Q: The target is an NmrA-like family protein from Streptomyces: MLRPSSFAANSLGWAAAVRAGEPVPNLTGDGASGVIDPHDIAEVAVAALLDAGHGGRTYTLTGPEAISVPGQAAVLAAVLGRPVGTRDLTPDEARTFLRTVWGFDDTRADHALAGMRYVRDGGNALVTEDVPRVLGRPARSFRQWAEDHQGAFRAA

The starting nanobody, numbered sequentially along its chain, is: QVKLEESGGGSVQTGGSLRLTCAASGRTDSILLIGWFRQAPGKEREFVSGIVWSNGRTGYADSVKGRFTISRDNAKNTVDLQMNSLKPEDTAIYYCAALSLTFEAGLYTLFAYWGQGTQVTVSS

Structure prediction before any mutation:
Amino acid sequence: MLRPSSFAANSLGWAAAVRAGEPVPNLTGDGASGVIDPHDIAEVAVAALLDAGHGGRTYTLTGPEAISVPGQAAVLAAVLGRPVGTRDLTPDEARTFLRTVWGFDDTRADHALAGMRYVRDGGNALVTEDVPRVLGRPARSFRQWAEDHQGAFRAA
Amino acid sequence: QVKLEESGGGSVQTGGSLRLTCAASGRTDSILLIGWFRQAPGKEREFVSGIVWSNGRTGYADSVKGRFTISRDNAKNTVDLQMNSLKPEDTAIYYCAALSLTFEAGLYTLFAYWGQGTQVTVSS
């Protein structure tokens, strides 16, 4: 079983705000996650499919560091050569955002808010060695992912 | 989303060759890997070969190593499986599958897409 942490690709949801020079909405405060590059997920998936010794094992897939939303914004700023700001949402603002921007109903918004509280409180700051153990190389960092995808954050 | 279509299946004699093609269409810019699976009658579906989209890294099941070669053409969004030295035990329906990032409800998720399958029959 593969258990990936937060995907680096989720930051693509910020692309319009970043292109417009608007702050990225931050629902998780200073909470960090072991943000994973989906490329590493694909490589681990192939390795697991090919090796009978991997059957029945659970892999927790993370990048090489725990990084917060403000940390990710700082990396994007460095990659793009311009400021990328964040705006911390209050609990009421976060619920409104989930309901109106993401279209969640009350039940789904409640589950999402609980998960964001878990991240905000440091619960998702785990970094594992499963990617390097399986692949024989370091996990790809959020900075590497951002360099590869910087075009999504630049004005056309 | 992603749509996959297999072609190139058919009947050959032992020792023969076939080339399967998987054509991807739709939101192909988010494909992470494409693989081939096969299922013989009464057996579970098994992995045959796969290719990682970003760097071209390939993998092969032991039963096909040295006989099968997977390759990609990013410009045409196709993946080929060249099958040489075919044996009767290679007889199966071959399925193309893609692991892709799919955007749903504000988040990316991993999702697997499957083709309809193409029959390969290897006679004695």

All structures and changes in binding here come from prediction, not measurement.

In the binder's CDR3, Y108 rests against target A9 and L12 and makes a backbone hydrogen bond to N10, while L110 meets target F7 and I41. Is predicted binding worse or better with Y108N/L110F?

A: Far worse. No reliable pose emerges, so the new contacts are unknown. Losing the tyrosine ring or crowding the leucine's space could be responsible. The starting design remains the template.

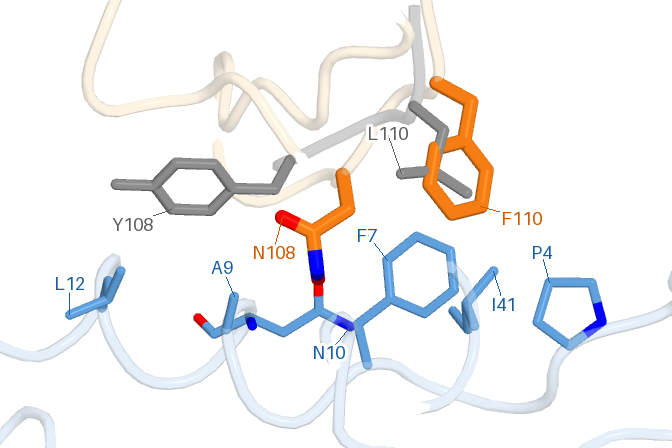
Y108N/L110F near target F7, A9, N10, L12 and I41, with old side chains gray, new ones orange and target residues blue. Here and below, any dashes link polar atoms that lie close in one sampled model; some don't hold up in repeat predictions, and the text doesn't count them.

Q: Binder V52, in CDR2, lies against target E43, and E104, in CDR3, has no lasting contact. Would the nanobody be expected to bind better or worse after V52L/E104D?

A: Better, and this becomes the template. L52 reaches target A42 as well as E43, and D104 forms a salt bridge with target R108, although binder N55 loses its hydrogen bond to E43. Leucine's extra reach and the new charge pair could both contribute.

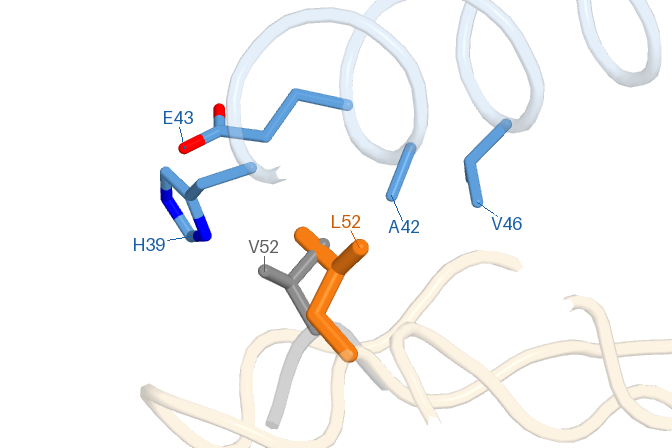
V52L beside target H39, A42, E43 and V46.

Q: In CDR3, F103 makes no consistent contact, and A105 sits against target W102 and F104. Is the F103L/A105G variant predicted to bind more tightly than the template?

A: Yes, more tightly, so both mutations are kept. L103 still has no lasting contact, and G105 only grazes the two aromatics, so the contacts don't explain the gain. Glycine may let the loop settle more comfortably, but its effect isn't isolated.

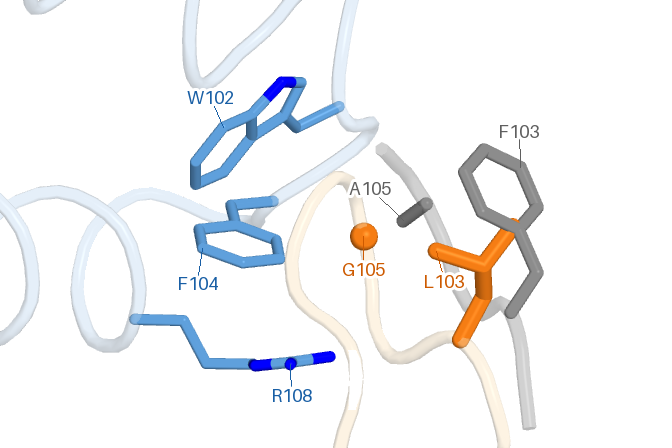
F103L/A105G with target W102, F104 and R108.

Q: In CDR2, S54 hydrogen-bonds to target H39 and R57 makes a salt bridge with target E43. F111, in CDR3, has no regular partner. Evaluate S54K/R57K/F111Y: better predicted binder, worse, or equivalent?

A: Better binder, and the new template. K54 lies against H39 and forms a salt bridge with target D148, despite the like charge of target R140 nearby. K57 keeps the bridge to E43, Y111 finds no stable contact, and binder L99 now meets target A42. The added charge pair is a plausible contributor.

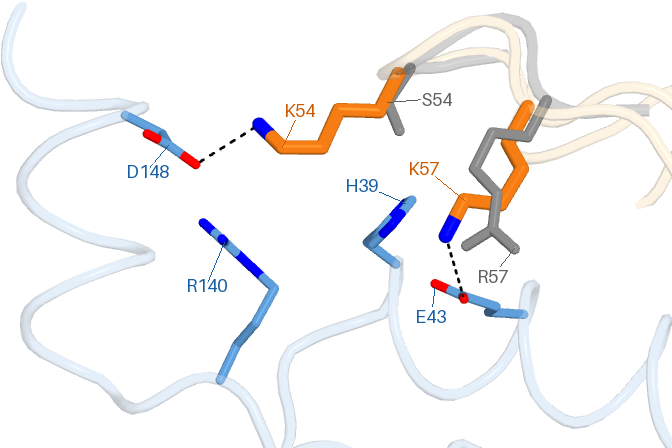
S54K/R57K among target H39, E43, R140 and D148.

Q: Binder N55 only brushes target H39. Y108 now contacts target F7, A9 and N10, keeping its backbone hydrogen bond. Is modelled binding worse or better with N55K/Y108S?

A: Worse, so the template stays. K55 leans on H39, while K54 loses that contact. S108 keeps F7 and the backbone bond and adds another hydrogen bond to N10, but gives up packing against A9 and N10. Other hydrophobic contacts are both gained and lost. A small polar group may be a poor substitute for the ring.

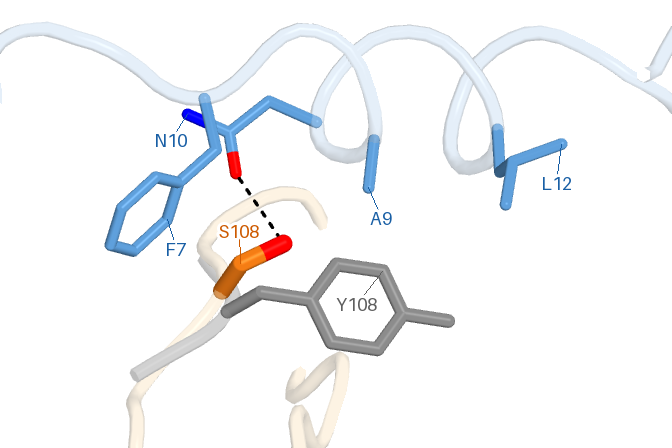
Y108S near target F7, A9, N10 and L12.

Q: Binder K57 pairs with target E43, G59 in CDR2 skims target L50, and G105 skims target W102 and F104. Should binding be better or worse after K57R/G59L/G105V?

A: Far worse, by prediction, and none is kept. R57 retains the bridge, L59 meets target V46 and L50, and V105 presses against W102, F104 and R108, while binder L33 loses target A42. Added contact need not mean better fit: a branched valine may strain a loop that suits glycine, though the other mutations could share the blame.

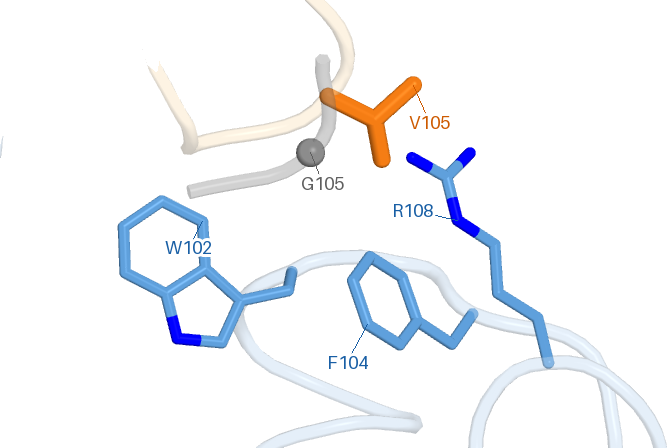
G105V beside target W102, F104 and R108.

Q: Binder K54 contacts target H39 and pairs with D148, and K57 pairs with E43. With their starting residues restored, is the K54S/K57R variant predicted to bind more tightly than the template?

A: No, less tightly. S54 regains its hydrogen bond to H39 but has no bridge to D148. R57 still pairs with E43, yet lies near the like-charged target R137. Since Y111 is unchanged, this suggests at least one lysine matters, and both stay.

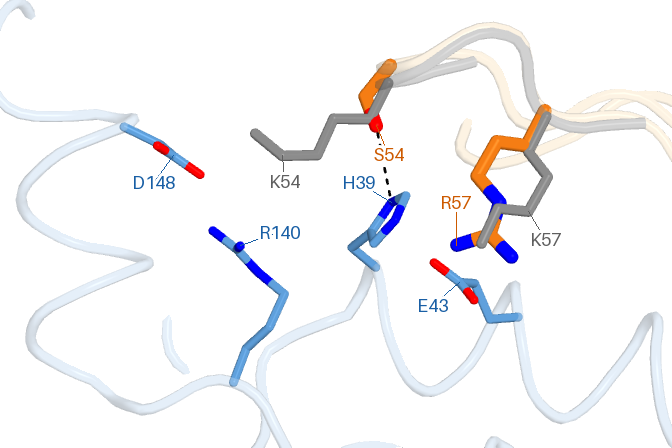
K54S/K57R among target H39, E43, R140 and D148.

Q: Binder G59 hardly reaches target L50, and L107 in CDR3 rests on target W102. Evaluate G59Y/L107T: better predicted binder, worse, or equivalent?

A: Equivalent, so the template stands. Y59 hydrogen-bonds to target E43 and covers V46 and L50, T107 contacts target N10 and W102, and binder L33 loses A42. Either both positions are tolerant or gains and losses cancel.

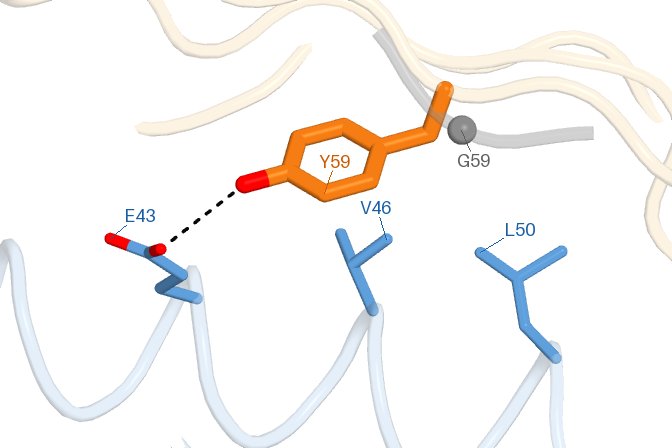
G59Y alongside target E43, V46 and L50.

Q: Binder G105 lightly touches target W102 and F104, and G106 does the same with N10 and W102. Is computed binding worse or better with G105S/G106Y?

A: Worse, and the glycines stay. S105 meets F104 and hydrogen-bonds to target R108. Y106 lies against target V101 and W102 and hydrogen-bonds to V101's backbone, while binder L33 loses V46. The new contacts may not repay the loss of backbone shapes that glycine adopts easily.

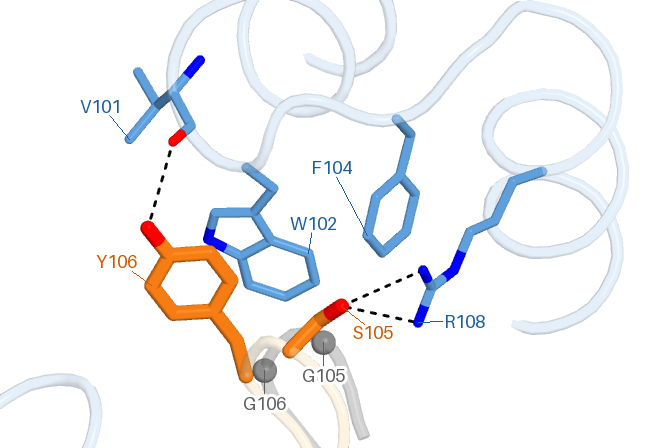
G105S/G106Y with target V101, W102, F104 and R108.

Q: Binder G59 is at the edge of target L50, and L110 nestles against target F7 and I41. Would the nanobody be expected to bind better or worse after G59A/L110M?

A: Neither, it should be similar, and the template is unchanged. A59 just brushes V46 and L50. M110 keeps F7 and I41 and adds target P38, while binder Y108 stops packing against N10. A flexible hydrophobic chain seems able to stand in for leucine.

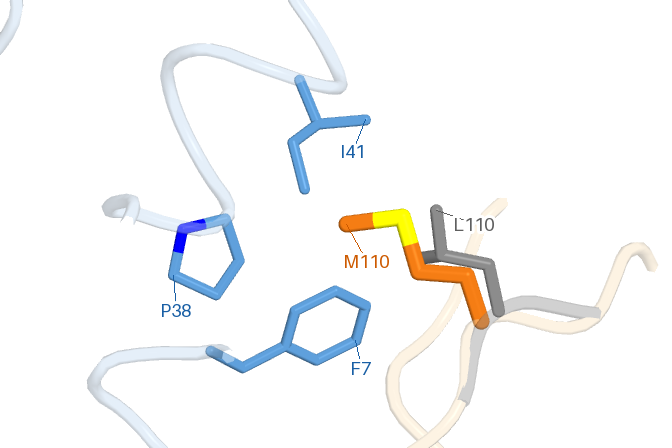
L110M near target F7, P38 and I41.

Q: Binder N55 grazes target H39, and T109 in CDR3 grazes target F7. Is the N55S/T109L variant predicted to bind more tightly than the template?

A: No, less tightly, so it is dropped. Both new residues remain marginal contacts. Binder D104 gains a backbone hydrogen bond to target R108, but L33 loses target V46 and Y108 loses target F7. The cost may be indirect, through shifted neighbors.

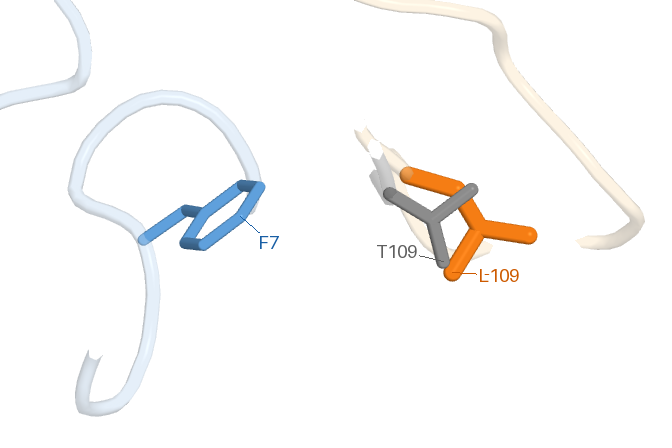
T109L beside target F7.

Q: Binder K57 holds the salt bridge to target E43, and G106 sits just within reach of target N10 and W102. Evaluate K57Y/G106Q: better predicted binder, worse, or equivalent?

A: A far worse binder, with no dependable pose to inspect, so the template stays. Tyrosine cannot supply the positive charge, and glutamine replaces a flexible glycine. Either could explain the loss.

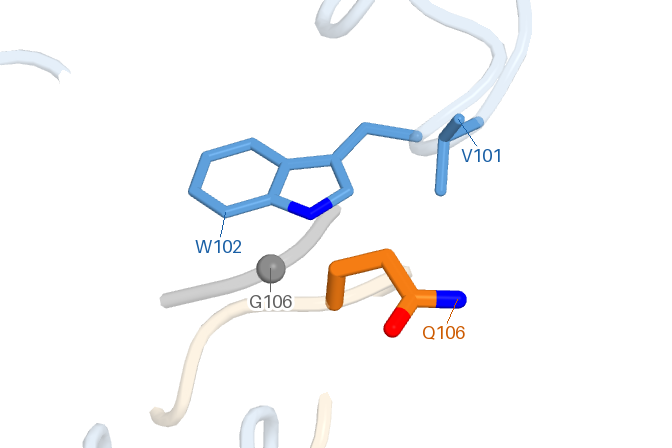
G106Q near target V101 and W102.

Q: Binder Y108 lies along target F7, A9 and N10, and L110 against F7 and I41. Is predicted binding worse or better with Y108E/L110S?

A: Far worse, and neither is kept. E108 preserves the tyrosine's contacts, backbone bond included, but S110 has no lasting partner. Binder L107 gains target F104, while L33 loses V46 and L99 loses A42. Removing leucine probably leaves a hydrophobic patch uncovered, and a charge beside F7 may add to the cost.

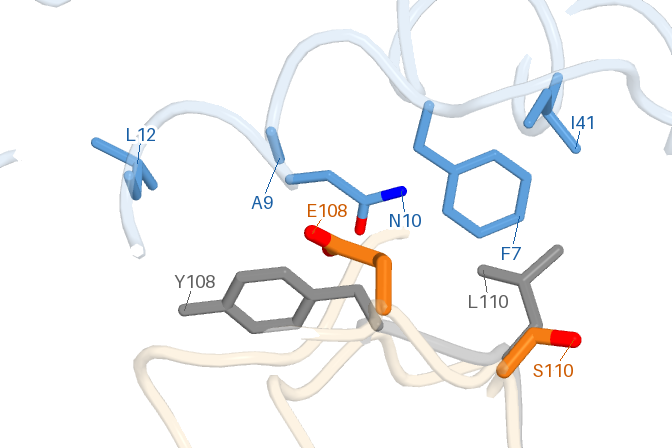
Y108E/L110S among target F7, A9, N10, L12 and I41.

Q: Binder L52 now spans target H39, A42 and E43, and Y108 has its contacts with F7, A9 and N10. Should binding be better or worse after L52N/Y108L?

A: Far worse in the prediction, so the template holds. N52 only skims target A42, E43 and V46. L108 keeps A9 and N10 but loses F7 and the backbone bond. Binder D104 gains a backbone hydrogen bond to target R108, but L33 and L99 lose A42, and K54 loses H39. Both mutations plausibly loosen the packing.

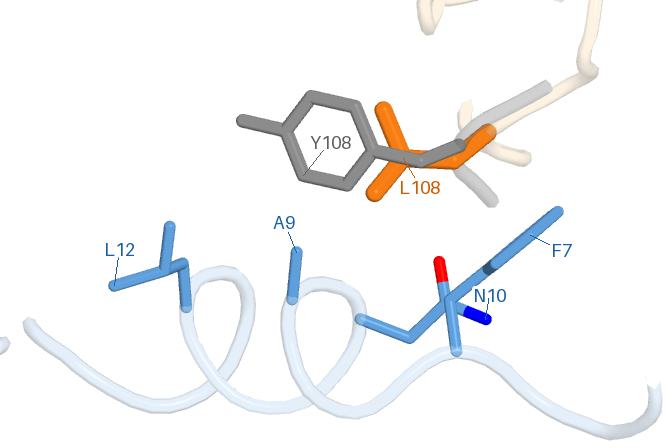
Y108L near target F7, A9, N10 and L12.

Q: In CDR1, L32 rests on target P38, and L33 on target A42 and V46. Is the L32E/L33A variant predicted to bind more tightly than the template?

A: No, far less tightly, and no trustworthy pose is found. Putting a charge against proline and shortening the neighboring leucine probably strips hydrophobic cover from this helix. Both leucines stay.

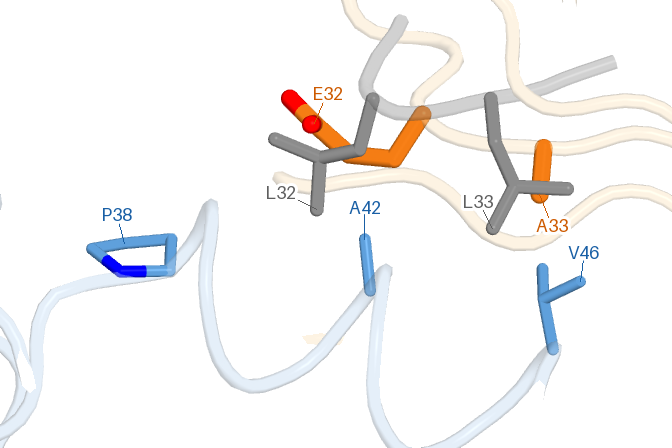
L32E/L33A beside target P38, A42 and V46.

Q: Which design is best overall?

A: The template carrying V52L/S54K/R57K/F103L/E104D/A105G/F111Y, which has a confidently modelled interface and is predicted to bind far better than the start: QVKLEESGGGSVQTGGSLRLTCAASGRTDSILLIGWFRQAPGKEREFVSGILWKNGKTGYADSVKGRFTISRDNAKNTVDLQMNSLKPEDTAIYYCAALSLTLDGGLYTLYAYWGQGTQVTVSS

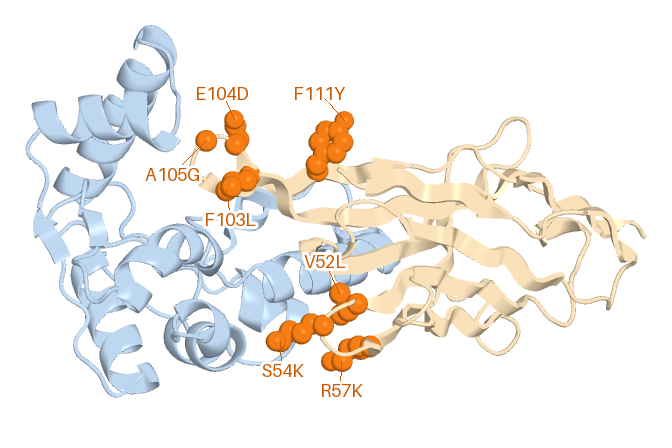
The whole final complex, with the target pale blue, the binder pale orange and side chains that differ from the start as orange spheres.

Q: What does this target want from a binder?

A: The predictions favor hydrophobic cover along the target helix from P38 to L50, supplied by binder L32, L33, L52, L99 and L101 and framework F37 and F47. Around target F7, A9, N10 and I41, they favor tyrosine at binder 108 and leucine or methionine at 110. Three salt bridges complete the interface: binder K54 to target D148, K57 to E43, and D104 to R108. Beside target W102, where binder L107 rests, glycines are favored at 105 and 106.

Variants that put small or polar residues in place of the hydrophobic side chains at 32, 33, 52, 108 or 110, enlarge those glycines, or replace the lysines are predicted to bind worse, while extra contact at 59 brings no evident gain. Because the mutations came in groups, these preferences are inferences about each position.